Client: My target is a MerR family transcriptional regulator from Eubacteriales, possibly just one domain of it, and my binder is a nanobody.

Target sequence: MRIKEVAEEFGLLPTTLRFYEEKGLTPPVPRDAHGVRDYGEYERGWVKFIKCMRGAGCSIAMLQKYSRLCREGDETVPERLALLKAQYSALEEKERALKESLAVLRGKIDTYDQHLLQLEKKLRDTP

Starting nanobody: DVQLVESGGGLVQPGGSLRLSCAASESILFLLKLAWYRQGPGEQRELVAVIYMFGGARYADSVKGRFTISRDNAKNMVYLLMSNLRPEDTAVYYCNRLGGSPWGQGTQVTVSS

Folding the sequences together gives this model.
Amino acid sequence: MRIKEVAEEFGLLPTTLRFYEEKGLTPPVPRDAHGVRDYGEYERGWVKFIKCMRGAGCSIAMLQKYSRLCREGDETVPERLALLKAQYSALEEKERALKESLAVLRGKIDTYDQHLLQLEKKLRDTP
Amino acid sequence: DVQLVESGGGLVQPGGSLRLSCAASESILFLLKLAWYRQGPGEQRELVAVIYMFGGARYADSVKGRFTISRDNAKNMVYLLMSNLRPEDTAVYYCNRLGGSPWGQGTQVTVSS
């Protein structure tokens, strides 16, 4: 499968796919007799994984380390799990901070609504 | 360590089909390479097929087009679907991680009329 087709499949740019290969996030892609990249199921599986992890906020450096650990063998599973747990915890902190921000904005919105209701009542006249 | 137990072998006629199963004692989800090997009478154990963690498979030339390796991560199973079997496929078949768990007992496949 050609790089343009793979890029279209995953909603990526060909330059992004080349970058992933060059940085060691995905494995080296075989070339055909004309020197053109030919993605197989193995390479596409890796591209899918890396795209997913990038979408989850994993840094290039983290994924370089993760991919290196994968190449080192199954003995590194605990270390790979630790990297994933660290990213999960980082996302939990961002979620908490976002919830706090939403609560502040909700409070301000509710205050404005209450003020508008009070102004409407007070503008009712007396004789 | 992950324990891998092979089953599904038997006696089959040339041209027949057989599906081997490999049950793992633990999750196989994060194991990089799972493989089937075979050892014929008086021969060295040889790699037959490999399946990778994120997809893709590779096959020995002698079985390409006839054998299919698959994995079911939810059931912790690895399979080898063997079609168009030949007498030369007669062997004890083993499931293992590439780079080495202890070998199981294997499962005997005999292709004979």

How does it sit?

Consultant: It lies against helices of the target. Nothing here has been made or measured; all structures and binding effects are computed. Numbering runs sequentially along each chain, without an antibody scheme.

In the binder's CDR1, Phe30 rests on target Val77, with a backbone hydrogen bond to target Arg80. Binder Leu31 touches target Asp74, and binder Leu32 lies against target Cys70 and Gly73, its backbone hydrogen-bonded to Asp74. In CDR2, Tyr52 meets target Tyr42, while Phe54 covers target Gly45, Trp46 and Phe49. CDR3 supplies Arg97, which forms a salt bridge with target Asp74.

Each trial mutates the template, meaning the best binder so far, and is compared with it.

Client: The first trial is Tyr52Met, changing the ring that meets target Tyr42. Is that a predicted improvement or a regression?

Consultant: A large regression, with no dependable placement on the target. Methionine is hydrophobic but flexible, and probably cannot replace the broad contact between two aromatic rings.

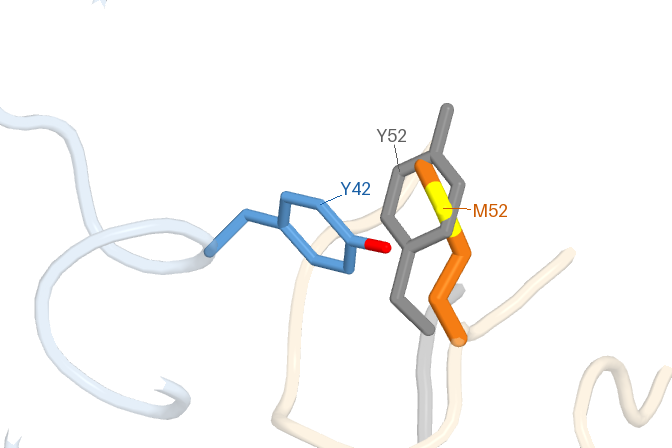
Tyr52Met beside target Tyr42, with the old side chain gray, the new one orange and target residues blue. In every panel, a dashed line is a polar contact in that particular model; a bond that most other predictions lack is treated as absent in the text.

Client: Does Tyr52Pro, at the same contact with target Tyr42, bind more tightly in the model?

Consultant: No, far less tightly, and its position is uncertain. Proline also lacks the aromatic ring, and may distort the loop besides. Tyr52 stays.

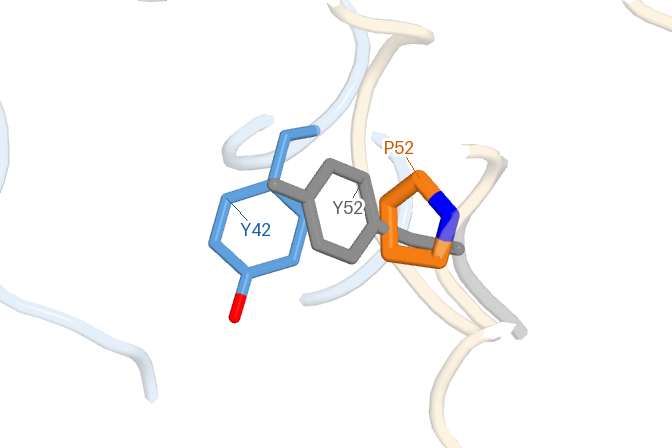
Tyr52Pro, laid onto the earlier design's pose, with target Tyr42.

Client: In Leu32Phe/Gly99Arg, the leucine touches target Cys70, Gly73 and Asp74, while the glycine has no steady contact. What is the expected effect?

Consultant: It is expected to enhance binding, so both mutations enter the template. The pose shifts, putting Phe32 against target Asp74 and Val77. Binder Leu31 leaves Asp74, takes over the Val77 contact and the backbone bond to Arg80 from binder Phe30, and also reaches target Leu81. Arg99 finds no steady partner. The new ring may reseat CDR1, but this trial cannot separate the two mutations.

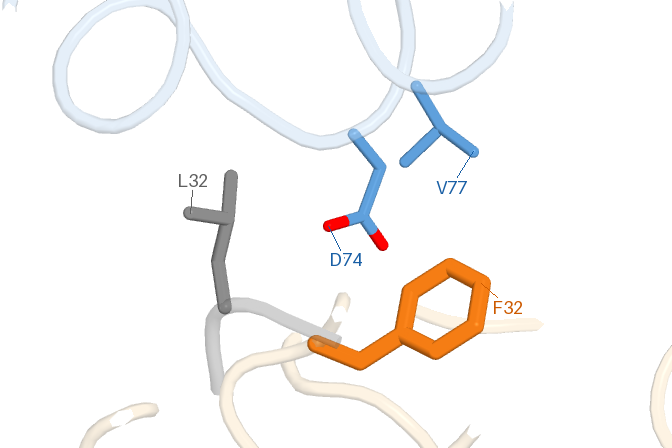
Leu32Phe with target Asp74 and Val77, the old binder laid onto the new pose.

Client: Phe54 covers target Gly45, Trp46 and Phe49. Is the binder improved by Phe54Leu?

Consultant: It appears not; predicted binding worsens. Leucine reaches the same residues, so the contacts alone don't explain it. A flat ring probably fits over the glycine and against its aromatic neighbors better than a branched chain does.

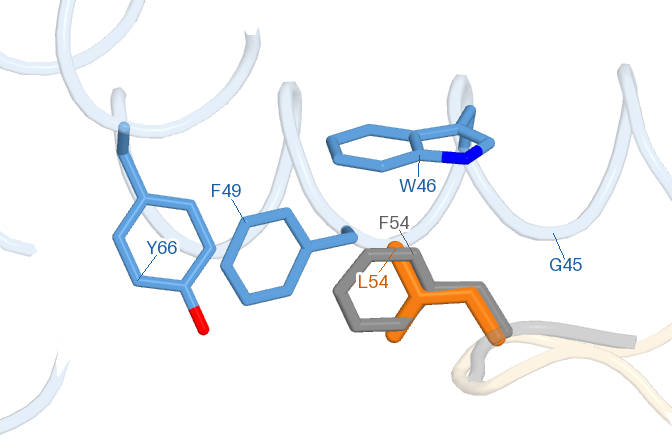
Phe54Leu with target Gly45, Trp46, Phe49 and Tyr66.

Client: Lys33Tyr replaces a residue with no steady target contact. Improvement or regression?

Consultant: A large predicted regression, leaving no reliable pose. No lost contact accounts for it, though a bulky ring might crowd the neighboring interface residues.

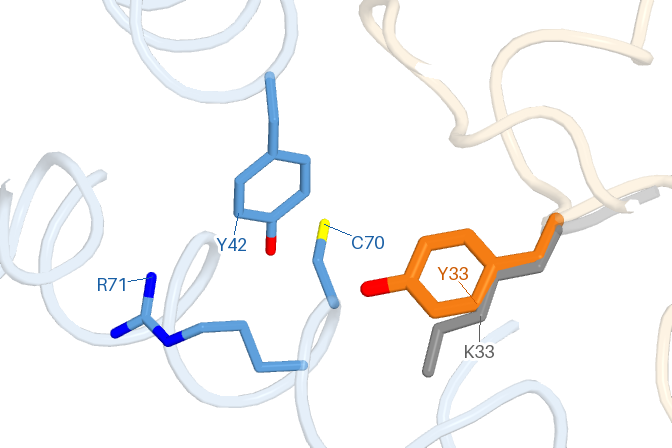
Lys33Tyr with target Tyr42, Cys70 and Arg71.

Client: Gly55 only grazes target Glu41 and Tyr42. Is Gly55Trp predicted to bind more tightly?

Consultant: No, much less tightly, and the model cannot place it with confidence. There may be too little room for tryptophan, or the loop may need glycine's backbone freedom.

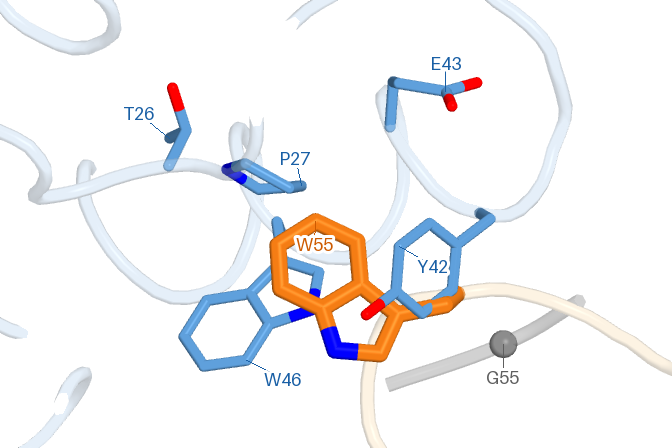
Gly55Trp, laid onto the earlier design's pose, near target Tyr42, Glu43 and Trp46.

Client: What should I expect from Phe54Trp, at the contact with target Gly45, Trp46 and Phe49?

Consultant: It is expected to diminish binding sharply, with no convincing pose. Tryptophan is aromatic but probably too large. Together with the leucine result, this suggests that shape matters here as well as hydrophobicity.

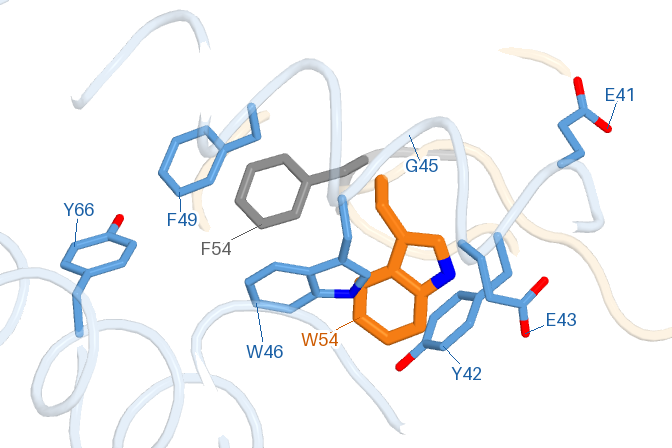
Phe54Trp, laid onto the earlier design's pose, with target Gly45, Trp46 and Phe49.

Client: Gly56 brushes target Glu41 and Tyr42, and Arg97 pairs with target Asp74. Does Gly56Glu/Arg97His improve the binder?

Consultant: It appears not; predicted binding is far worse and the placement uncertain. Glutamate could repel target Glu41, while the shorter, mostly neutral histidine is a poor salt-bridge partner. Either could be responsible.

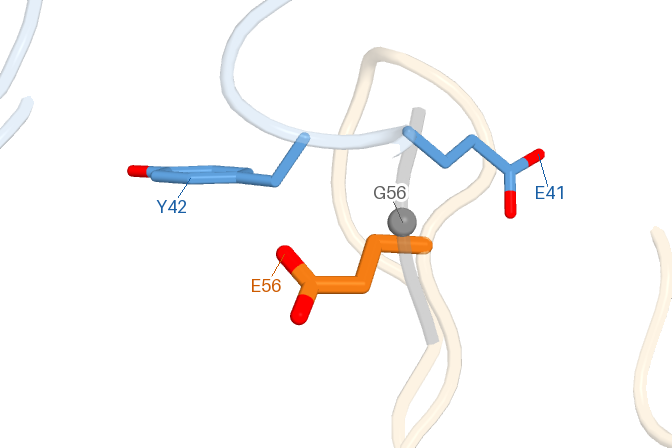
Gly56Glu with target Glu41 and Tyr42.

Client: Phe54Ser changes the ring lying on target Gly45, Trp46 and Phe49. Which way does the prediction go?

Consultant: It is a large regression, and no trustworthy pose emerges. A small polar side chain presumably leaves this hydrophobic patch uncovered.

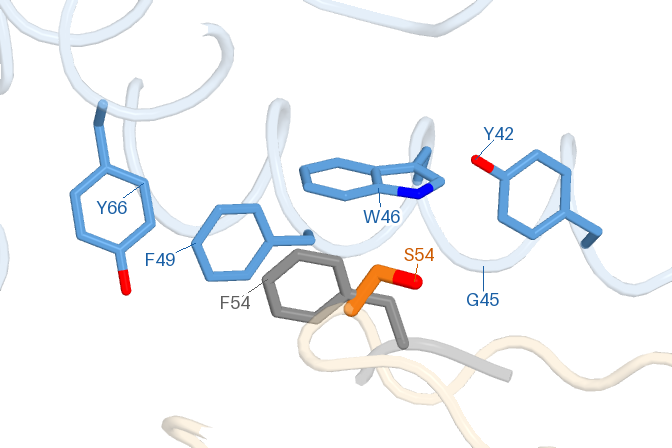
Phe54Ser with target Gly45, Trp46 and Phe49.

Client: Arg97Asn changes only the salt-bridge partner of target Asp74. Is modelled binding tighter?

Consultant: No, far weaker, with no settled position on the target. Asparagine has neither arginine's charge nor its reach, which suggests the salt bridge is an important anchor.

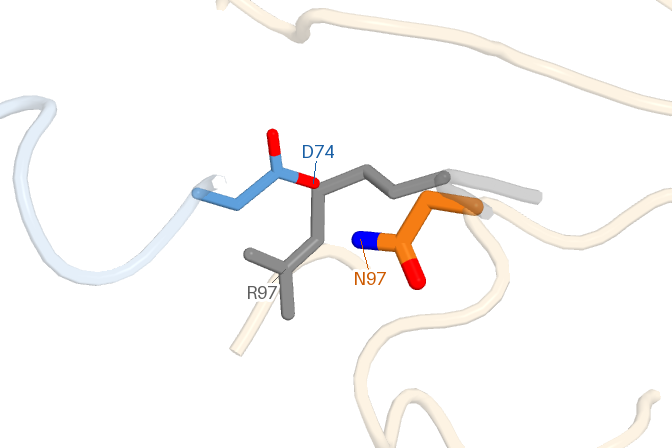
Arg97Asn with target Asp74.

Client: Leu31 now touches target Val77 and Leu81, with a backbone bond to target Arg80. What is the expected effect of Leu31Phe?

Consultant: It is expected to enhance binding, and it joins the template. Phe31 keeps those contacts and extends to target Leu84, while binder Phe30 gains target Phe49. The larger ring probably covers more of the hydrophobic strip along this helix.

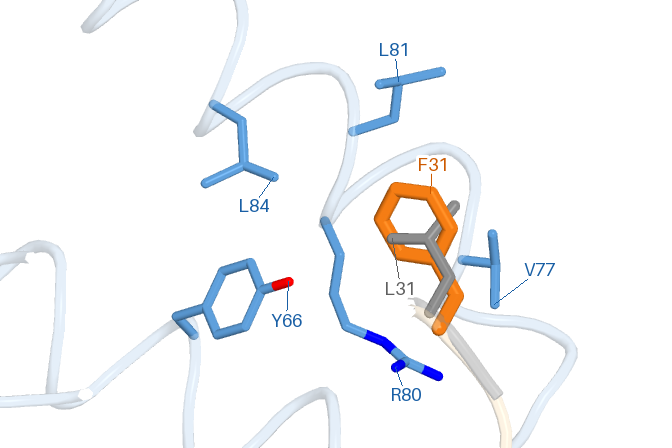
Leu31Phe with target Val77, Arg80, Leu81 and Leu84.

Client: Met53 rests on target Cys70, and Gly55 skims target Glu41 and Tyr42. Does Met53His/Gly55Asn help?

Consultant: It appears not; predicted binding falls steeply, without a reliable pose. Histidine may suit the cysteine less well than a flexible nonpolar chain, or asparagine may crowd the loop. The effects cannot be separated.

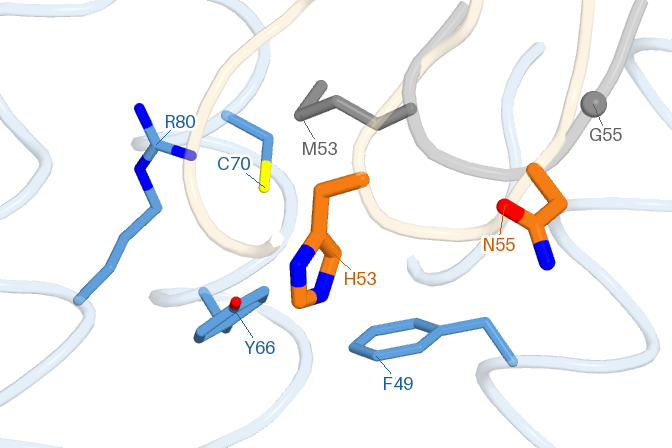
Met53His/Gly55Asn with target Phe49, Tyr66, Cys70 and Arg80.

Client: Phe54Val/Arg97Thr alters the ring on target Gly45, Trp46 and Phe49, and the arginine that lies against and pairs with target Asp74. Improvement or regression?

Consultant: A large predicted regression, with the placement in doubt. Valine probably covers too little, and threonine cannot form a salt bridge. Both positions have already proved sensitive singly, so both may contribute.

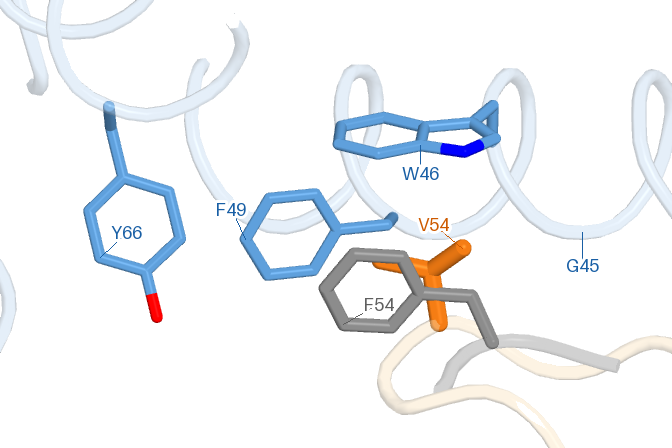
Phe54Val with target Gly45, Trp46 and Phe49.

Client: Phe31 spans target Val77, Leu81 and Leu84, and its backbone bonds to target Arg80. Is Phe31His predicted to bind more tightly?

Consultant: No, far less tightly, and it finds no dependable pose. Histidine is a ring too, but a polar one. Since leucine is tolerated and phenylalanine preferred, this site seems to want a large nonpolar surface.

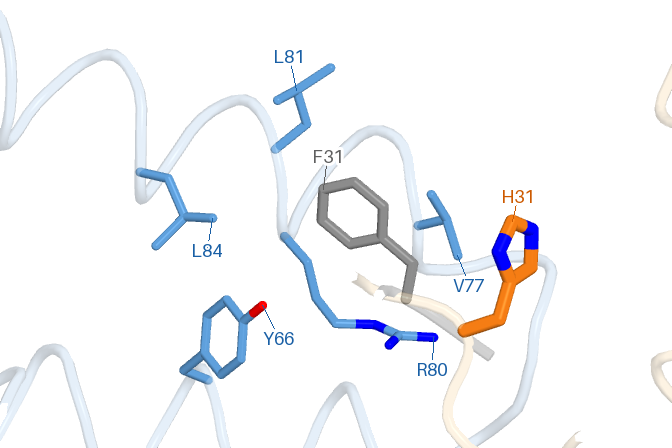
Phe31His, laid onto the earlier design's pose, with target Val77, Arg80, Leu81 and Leu84.

Client: Met53Gly/Gly55Ser changes the contact with target Cys70 and the light touch on target Glu41 and Tyr42. What is the expected effect?

Consultant: It is expected to diminish binding greatly, and the pose is unresolved. Glycine removes the side chain that meets Cys70, and serine may restrict the loop. Again, neither can be blamed alone.

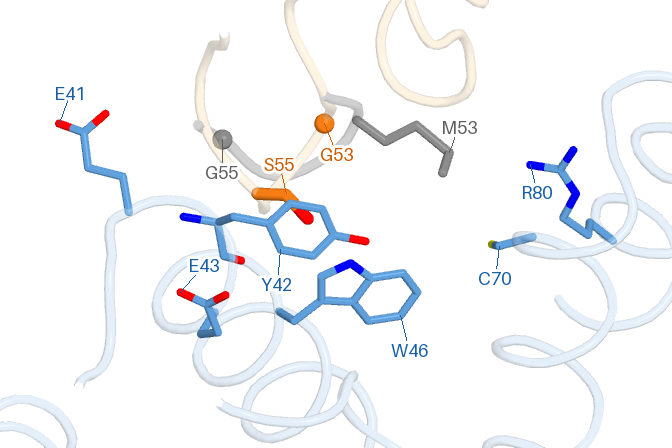
Met53Gly/Gly55Ser, laid onto the earlier design's pose, with target Glu41, Tyr42 and Cys70.

Client: Phe32 lies against target Asp74 and Val77. Is the binder improved by Phe32Leu, which restores the original residue?

Consultant: It appears not; predicted binding is far worse. Leu32 makes only a backbone bond to target Asp74, and CDR1 slips back toward its starting arrangement. Binder Phe30 leaves target Phe49 and reclaims Val77 and Arg80 from binder Phe31, which moves to Asp74. Arg99 is still present, so the ring at position 32 seems to be what holds the shifted pose.

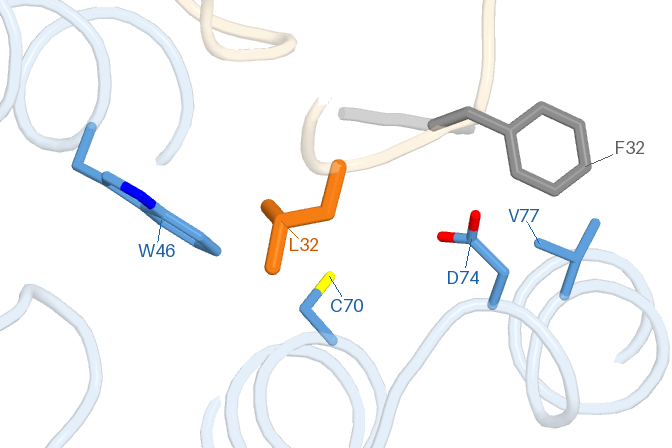
Phe32Leu with target Cys70, Asp74 and Val77.

Client: Lys33Asn changes the lysine that has no steady target contact. Is that a predicted improvement or a regression?

Consultant: An improvement, and it becomes the template. Asn33 has no steady partner either, so contacts don't explain the gain. Given the tyrosine result, a compact side chain may simply fit better beside the interface.

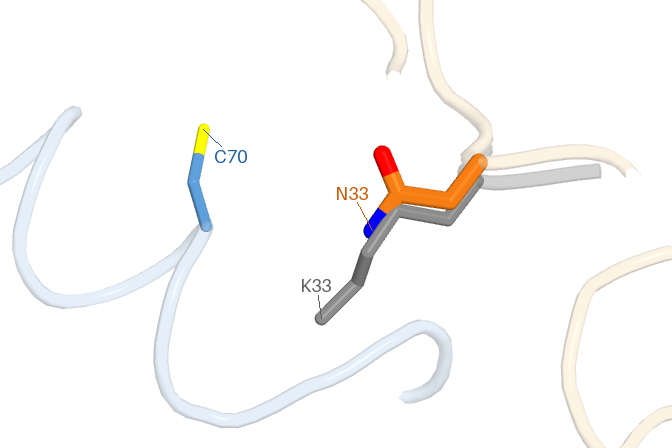
Lys33Asn with target Cys70.

Client: Gly56 makes only glancing contact with target Glu41 and Tyr42. Does Gly56Phe bind more tightly in the model?

Consultant: No, far less tightly, with no credible placement. As at position 55, a bulky side chain probably crowds the target or disturbs the CDR2 turn.

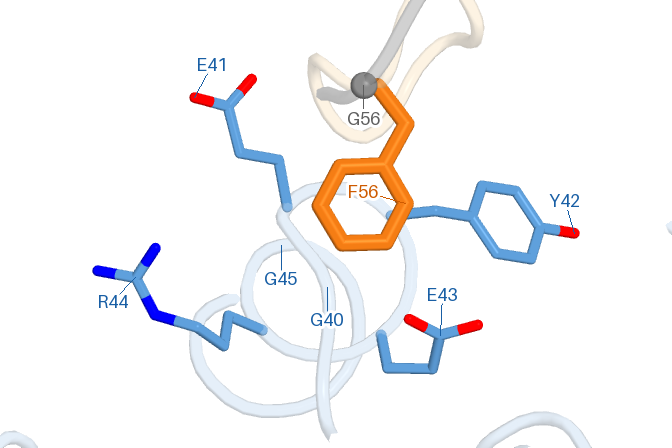
Gly56Phe, laid onto the earlier design's pose, near target Glu41 and Tyr42.

Client: Which design comes out best overall?

Consultant: The one carrying Leu31Phe/Leu32Phe/Lys33Asn/Gly99Arg. It is predicted to bind far better than the start, and its interface is modelled with confidence.

Final nanobody: DVQLVESGGGLVQPGGSLRLSCAASESILFFFNLAWYRQGPGEQRELVAVIYMFGGARYADSVKGRFTISRDNAKNMVYLLMSNLRPEDTAVYYCNRLRGSPWGQGTQVTVSS

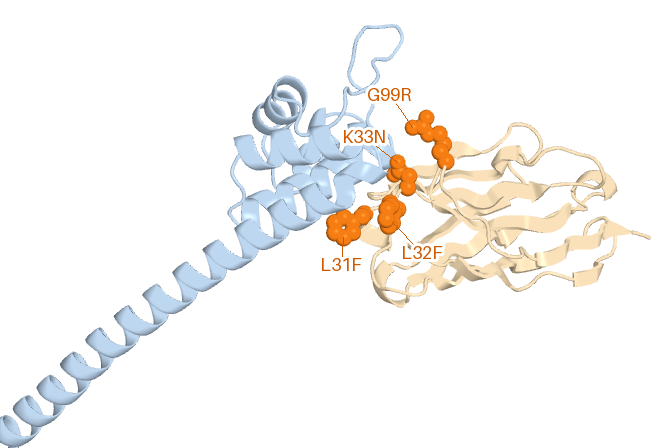
The whole final complex, with the target pale blue, the binder pale orange and side chains that differ from the start as orange spheres.

Client: What does this target want from a binder?

Consultant: The predictions favor aromatic side chains over its hydrophobic helical surfaces, plus a charged anchor. In CDR1, that means Phe31 along target Val77, Leu81 and Leu84, with a backbone bond to Arg80, and Phe32 against target Asp74 and Val77. Binder Phe30 then reaches target Phe49. In CDR2, they favor Tyr52 against target Tyr42 and Phe54 over target Gly45, Trp46 and Phe49. In CDR3, they favor the long, positive Arg97 paired with target Asp74.

The compact Asn33 is preferred for unclear reasons. Binder Met53, on target Cys70, is worth keeping, though it is only ever changed alongside another residue, and Arg99 has no demonstrated role of its own.

The predictions argue against bulk at binder positions 33, 55 and 56, a polar ring at 31, a return to leucine at 32, and losing the ring at 52 or the charge at 97. At 54, every substitute tried, larger or smaller, is predicted to bind less well than phenylalanine.